Reshaping a nanobody against a glutaredoxin domain protein

The target is a glutaredoxin domain-containing protein from Micrococcales. Its site consists of a long loop near the N-terminus, rich in hydrophobic residues and prolines, together with the end of a helix and an acidic turn leading into a strand.

Target sequence: MISDDLATGPFARTFAPVFSADAELPAPPALLTVYGADWCRDCRRSKAVLDVRRVEYVWVDLVAEPDRADEAKALTGRTTIPVLAFPDGDHLVEPSNAELCAKLDRAGL

Starting nanobody: QLQLVESGGGLVQAGGSMRLSCAASRNISGALMGWHRQAPGKQRELVAKIRSELTRYADSVKGRFTISRDNTKNTVYLQMNSLKVEDTAVYYCAAFDYRTKEDYWGQGTQVTVSS

This is the structural model for those sequences.
């Protein structure tokens, strides 16, 4: 059993002193988190890249947990999938394999 | 190491507009970025912050100021409209890097709003 609260950043740390807590923005997840659906070709393609590279990630299945689409929309302002949220605060939306690999390389993954 | 350089400050009449820029020395797309300001005799206060597409503003500037980011130029902007004399302050760009957990500040740029 995998807790979805752990998958979306349950270990996210508080913002640094330069930014006040009462003006909070959601923190990035503790692990690379992928929001998508198995019917989505682009989602399957991006998952395949991650699997081949043996990257540890959390899969958020939006068919099983449709209310979690709100998390992805909050990050991107869009409803398109897949959304890949990185622990460094960056994200990708519907990346090409080249874009995903370049980001993984920059992140040391 | 991240360096932040502010520009765009100066003198402006009340009711006017001004755009501040903060150029970062490296990619900032994942960083928490923002603007603080410090008026004479007052404590430094958060004005606005941005992460990804998410923004937050101090109540005193909502509806008048807009923070935005251009990741292709590694630059964060503060568009300030309907300026008031009480907006007079030194404006500082700030960043928090989630990878290293380090804070960074710019040198500041003076904004002076004359009546």
């Amino acid at each position: 059993m995998i807790s979805d609260d752990l998958a979306t950043g349950p270990f996210a740390r508080t913002f640094a002193p330069v930014f006040s807590a009462d003006a909070e923005l959601p923190a990035p997840p503790a692990l690379l988190t992928v929001y998508g659906a198995d019917w989505c070709r682009d989602c399957r393609r991006s998952k395949a890249v991650l699997d081949v590279r043996r990257v540890e990630y959390v899969w958020v299945d939006l068919v099983a947990e449709p209310d979690r689409a709100d998390e992805a929309k909050a990050l991107t302002g869009r409803t398109t999938i897949p959304v890949l949220a990185f622990p460094d605060g960056d994200h990708l939306v519907e990346p090409s394999n080249a874009e995903l690999c370049a980001k993984l390389d920059r992140a040391g993954l | 190491q991240l360096q932040l350089v502010e520009s765009g400050g100066g003198l402006v009449q009340a009711g006017g507009s001004m755009r501040l820029s903060c150029a970062a020395s490296r990619n900032i797309s994942g960083a928490l970025m923002g603007w603080h300001r410090q008026a004479p005799g007052k404590q430094r206060e958060l004005v606005a912050k941005i992460r990804s597409e998410l923004t937050r503003y101090a109540d005193s500037v909502k509806g008048r100021f807009t923070i935005s980011r251009d990741n292709t130029k590694n630059t964060v902007y503060l568009q300030m409209n309907s300026l008031k004399v009480e907006d007079t302050a030194v404006y500082y760009c700030a960043a928090f890097d989630y990878r290293t957990k380090e804070d960074y500040w710019g040198q500041g740029t003076q904004v002076t709003v004359s009546s």

All structures and outcomes here are computed predictions, with nothing measured in a laboratory. Residues are numbered sequentially along each chain, without an antibody numbering scheme. Each trial mutates the best design so far, called the reference, and is compared with it.

Trial 1 makes Y98W in CDR3, where the tyrosine rests against target P28 and D88. The mutant scores below the reference. Tryptophan keeps P28 but trades D88 for A27, which suggests that the larger ring is less suited to bridging the long loop and the acidic turn.

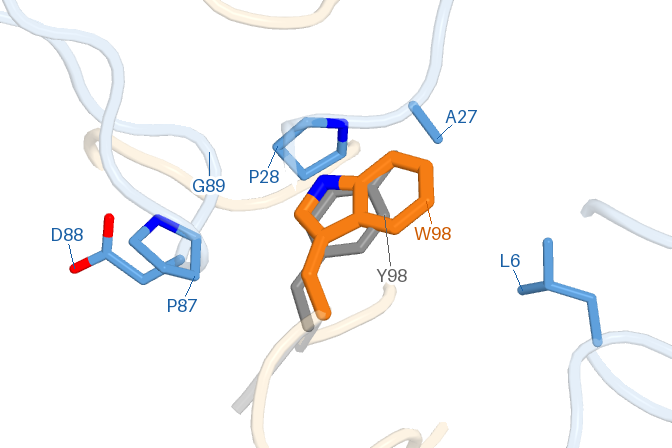
Y98W near target A27, P28 and D88, with the old side chain in gray, the new one in orange and target residues in blue. Each close-up shows one of several predicted models, with close polar atoms joined by dashes; the text follows the consensus of the predictions, so the two can differ.

Trial 2 tests T55I in CDR2, at a threonine that only grazes target L25. Predicted affinity is lower. Isoleucine finds no lasting contact and the nanobody shifts on the target, so the cost may be indirect, through the shape of CDR2.

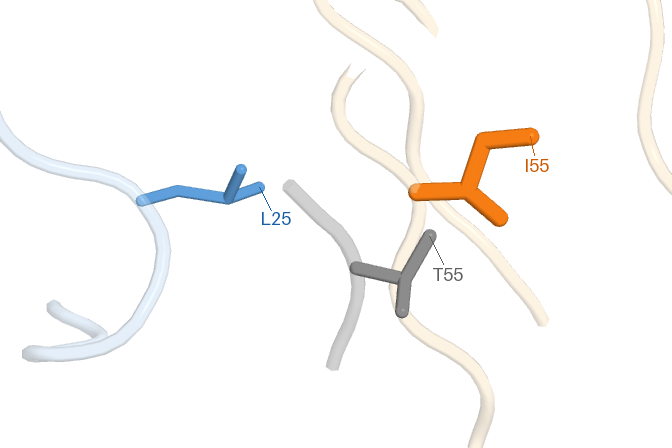
T55I beside target L25.

In trial 3, G30L replaces a CDR1 glycine that lies lightly against target D88, G89 and D90. The mutation is predicted to be severely damaging. The nanobody can no longer be placed with confidence, plausibly because a bulky, greasy side chain fits badly against this acidic turn.

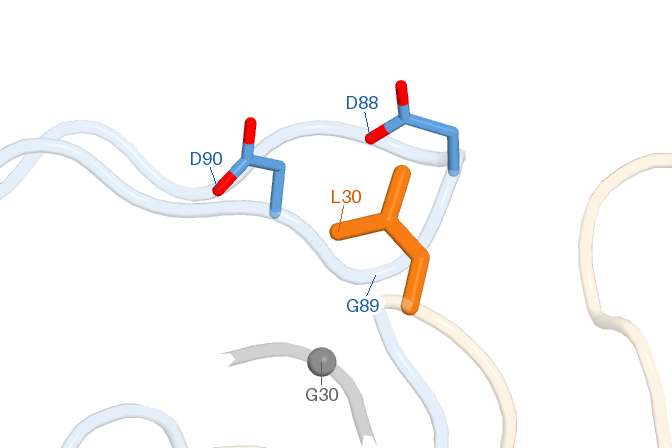
G30L with target D88, G89 and D90.

Trial 4 makes L54N in CDR2, where leucine nestles against target P26 and A74. The result is a poorer predicted binder. Asparagine touches target L25 and hydrogen-bonds to the A74 backbone, while nanobody S52 loses its bond to target G89. The new polar contact apparently does not repay the loss of leucine's hydrophobic surface.

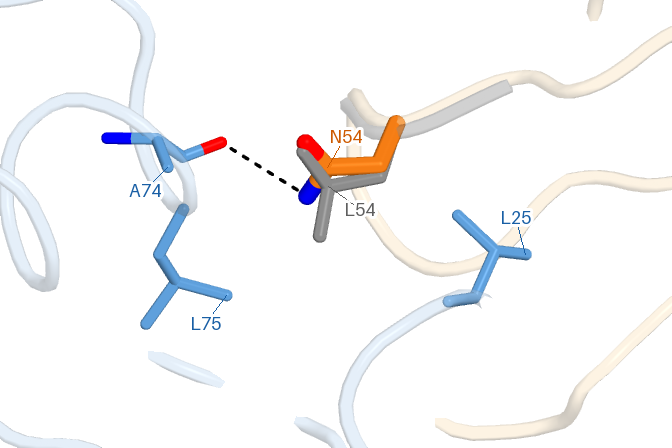
L54N among target L25, A74 and L75.

Trial 5 introduces D103M in CDR3, at an aspartate lying against target V18. This is predicted to weaken binding. Methionine reaches target F15, V18 and F19, seemingly a good hydrophobic match, so the contacts do not explain the result.

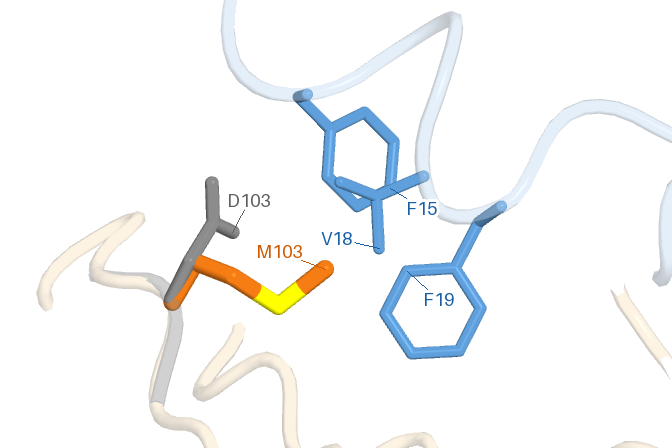
D103M with target F15, V18 and F19.

Trial 6 tests R51Y in CDR2. The arginine leans on target P28 and hydrogen-bonds to the backbone at P26 and G89. The mutant scores far below the reference, and no reliable binding arrangement emerges. Tyrosine probably cannot replace a long, flexible side chain that donates hydrogen bonds in several directions.

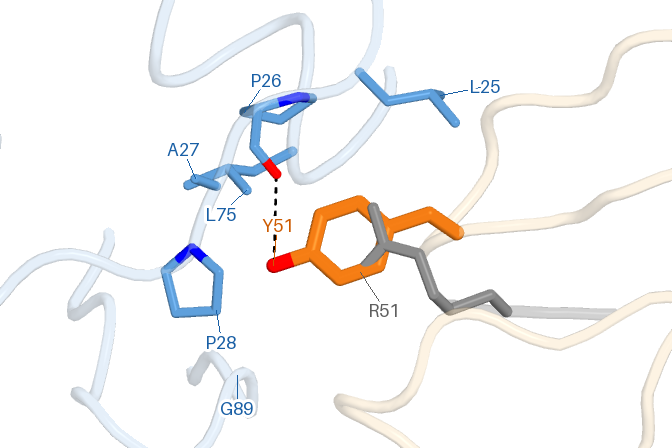
R51Y near target P26, P28 and G89.

Trial 7 combines G30H in CDR1 with E53T in CDR2. The glycine skims target D88 to D90, and the glutamate rests on target T76. Together the mutations lower predicted affinity. Histidine meets D90, and threonine bonds to the target backbone at A74 and L75. However, the nanobody moves, and its S29, R51 and S52 lose hydrogen bonds to target D90 or G89. Those losses may outweigh the gains, though neither mutation can be blamed alone.

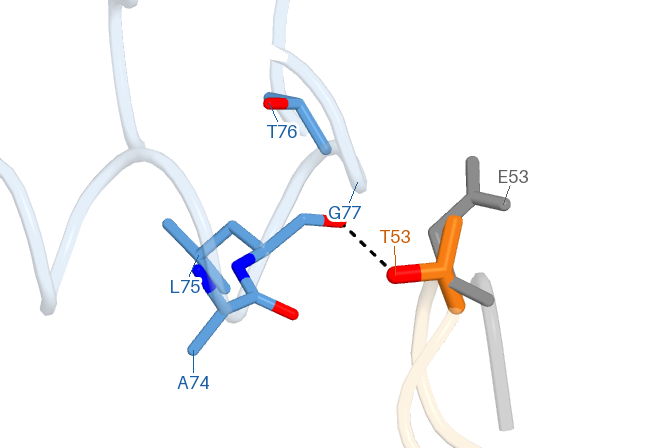
E53T alongside target A74, L75, T76 and G77.

Trial 8 makes S52G, removing a CDR2 side chain that hydrogen-bonds to target H91 and the G89 backbone. The mutation is predicted to be advantageous, and this design becomes the reference. Glycine only brushes target L75 and H91. Nanobody R51 loses its bond to G89, while nanobody E53 gains contact with target G77. Glycine's small size and backbone freedom may let CDR2 settle against the helix end.

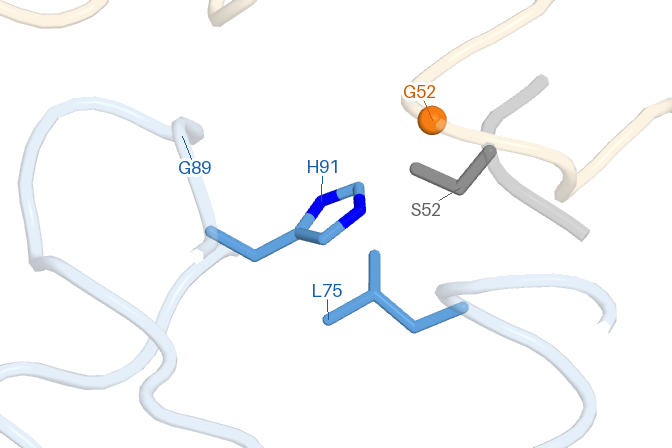
S52G with target L75, G89 and H91.

Trial 9 tests K101R at a CDR3 lysine with no persistent target contact. Predicted affinity is essentially unchanged, so the reference stays. Although the nanobody shifts, arginine finds no partner either, as might be expected when one positive side chain replaces another outside the interface.

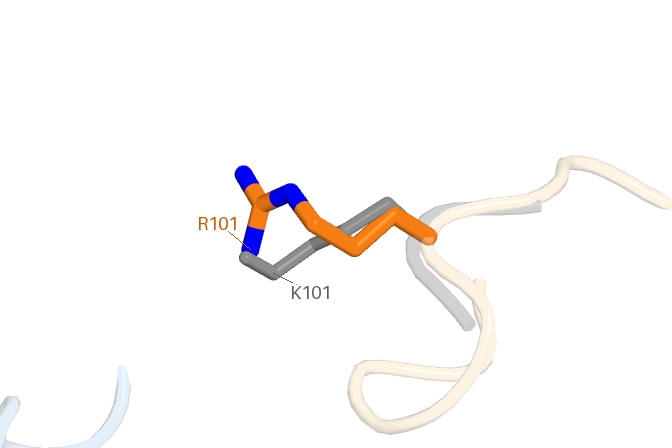
K101R, with no target residue close enough to show.

Trial 10 pairs A31G in CDR1 with D103T in CDR3. In the current reference, the alanine has no stable target contact and the aspartate only grazes target T8 to F11. The pair scores above the reference, and both mutations are carried forward. Glycine lightly touches target D88, and threonine does the same at F19. The nanobody repositions, so that its G30 backbone bonds to target D90, its L32 reaches S20 and its R44 meets P17. The benefit probably comes from this new seating, but the two contributions cannot be separated.

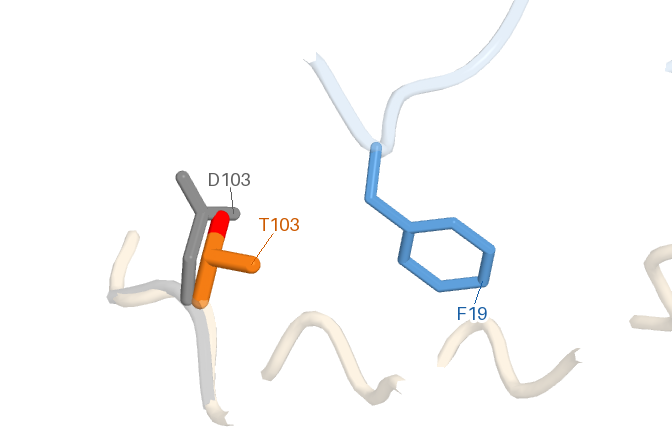
D103T beside target F19.

Trial 11 makes E53A in CDR2. The glutamate lies along target L75, T76 and G77, and its backbone hydrogen-bonds to that of L75. The mutant is a better predicted binder and becomes the reference. Alanine keeps the backbone bond and the T76 contact. A small side chain seems sufficient here, and shedding a negative charge may help against an acidic target.

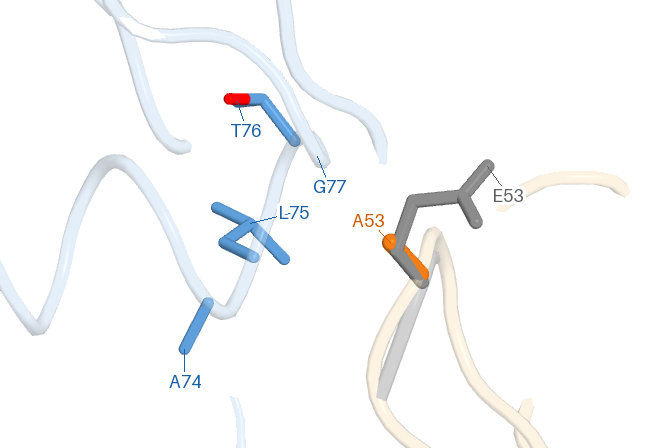
E53A alongside target L75, T76 and G77.

In trial 12, R51M replaces the CDR2 arginine, which now bonds to the target P26 backbone and rests on P28. Predicted affinity is much lower, and the position of the nanobody becomes uncertain. Methionine is long and flexible but uncharged, and its side chain donates no hydrogen bonds. Taken with R51Y, this points to a need for arginine's guanidinium group.

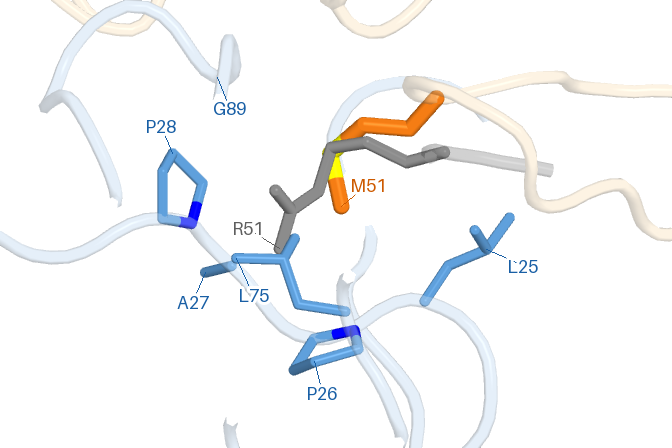
R51M near target P26, P28 and G89.

Trial 13 tests G31I in CDR1, where glycine makes marginal contact with target D88. The mutation is predicted to be tolerated, with no clear gain, and is not kept. Isoleucine has no consistent partner. Nanobody G30 loses its bond to target D90, while nanobody R51 gains a bond to G89 and L54 gains contact with P26. These changes may cancel, and position 31 does not appear to require glycine.

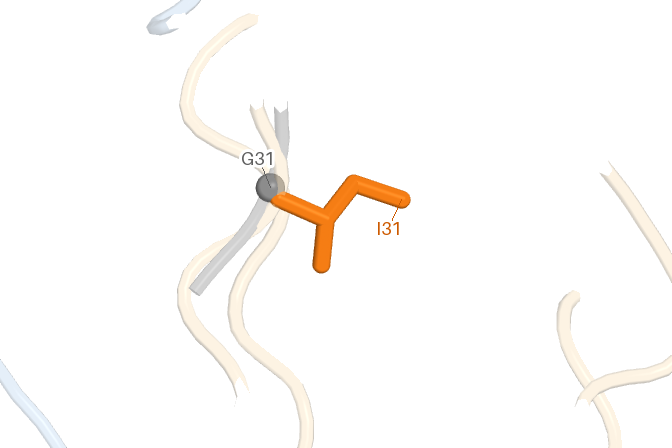
G31I, with no target residue within drawing range.

Trial 14 makes L54N in the current reference, where this CDR2 leucine sits against target L25, A74 and L75. The mutant is a far poorer predicted binder. Asparagine keeps L25 and A74 but loses L75. Its backbone bonds to that of A74, and nanobody R51 regains its bond to target G89. As in trial 4, added hydrogen bonds seem a poor exchange for nonpolar packing between the loop and the helix.

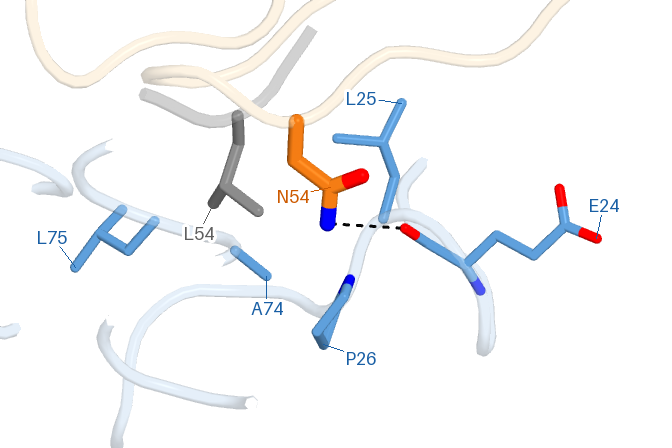
L54N with target L25, P26, A74 and L75.

Trial 15 introduces L32F in CDR1, at a leucine touching target F19, S20 and L25. It is predicted to weaken binding greatly. Phenylalanine retains only L25 and the nanobody is displaced, separating its G30 from target D90, its R44 from P17 and its K49 from F19. The rigid ring is probably the wrong shape for the space that leucine fills.

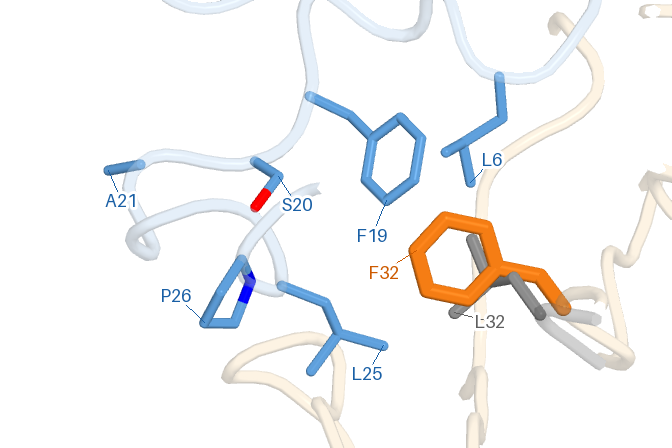
L32F among target F19, S20 and L25.

Trial 16 combines L54S and R56Y in CDR2. The leucine contacts target L25, A74 and L75, while the arginine lies against E24 and L25 and forms a salt bridge with E24. The double mutant scores below the reference. Serine exchanges packing for hydrogen bonds to the A74 backbone, and tyrosine keeps both neighbors without the salt bridge. Nanobody K49 pairs with E24 instead, and R51 and A53 gain bonds to the target backbone, but nanobody L32 loses L25 and A53 loses T76. Reduced packing is a likely cause, although neither mutation is tested alone.

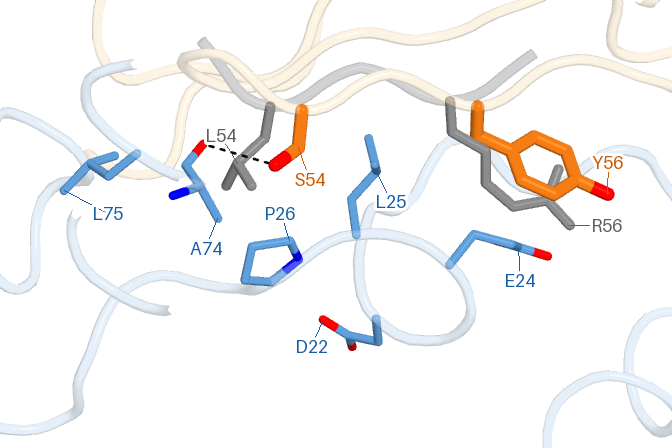
L54S and R56Y with target E24, L25, A74 and L75.

Trial 17 makes R99N in CDR3, where arginine rests against target D88. The mutant scores about level with the reference and is not adopted. Asparagine scarcely reaches D88, and nanobody Y98 loses contact with target A27, suggesting that neither contact contributes much.

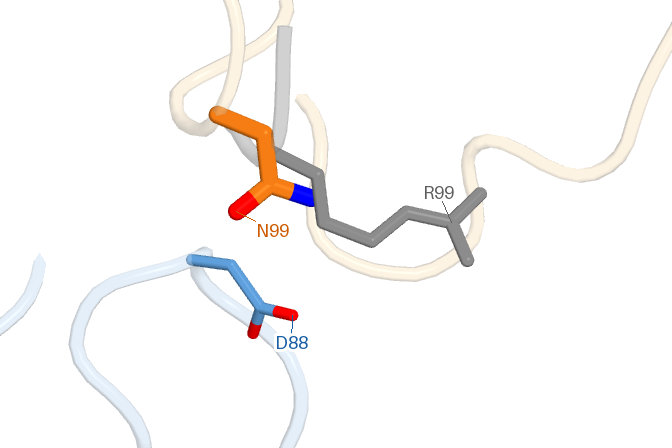
R99N beside target D88.

The best design overall is the one from trial 11. It carries A31G, S52G, E53A and D103T, has a confidently modelled interface, and is a far better predicted binder than the starting nanobody.

Final nanobody: QLQLVESGGGLVQAGGSMRLSCAASRNISGGLMGWHRQAPGKQRELVAKIRGALTRYADSVKGRFTISRDNTKNTVYLQMNSLKVEDTAVYYCAAFDYRTKETYWGQGTQVTVSS

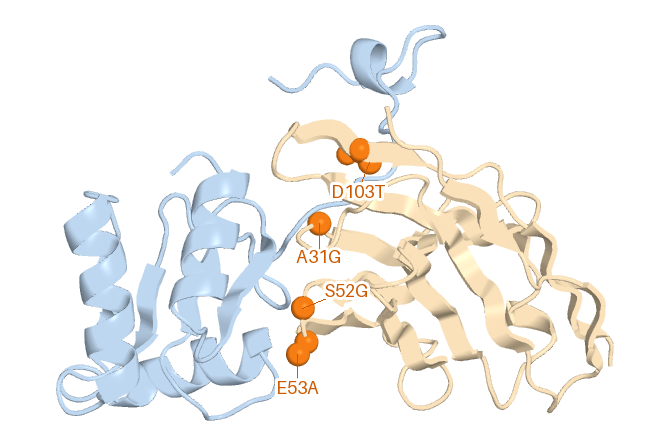
The final complex, with the target in pale blue, the nanobody in pale orange and the side chains that differ from the start as orange spheres.

For this target, the predictions favor a binder that covers the hydrophobic residues of the long loop with closely fitting side chains. Nanobody L32, H36, K49, A94, F96 and W105 surround target F19, while nanobody L54 links target L25 to the helix end. The clearest preferences are leucine at nanobody positions 32 and 54, and arginine at 51 to bond with the target P26 backbone. Around this core, nanobody K49 and R56 form salt bridges with target D22 and E24, and nanobody S29 and G30 bond to D90.

The predictions also favor small residues where the nanobody's loops approach the target closely: glycine at 30 and 52, and alanine at 53. Tyrosine is preferred to tryptophan at 98 and threonine to isoleucine at 55, whereas positions 31, 99 and 101 show some latitude. They disfavor bulk at 30, an aromatic ring at 32, polar replacements at 54, methionine at 103 and loss of the arginine at 51. An added contact or hydrogen bond is not enough to raise predicted affinity, so each mutation is best judged by how the whole interface settles around it.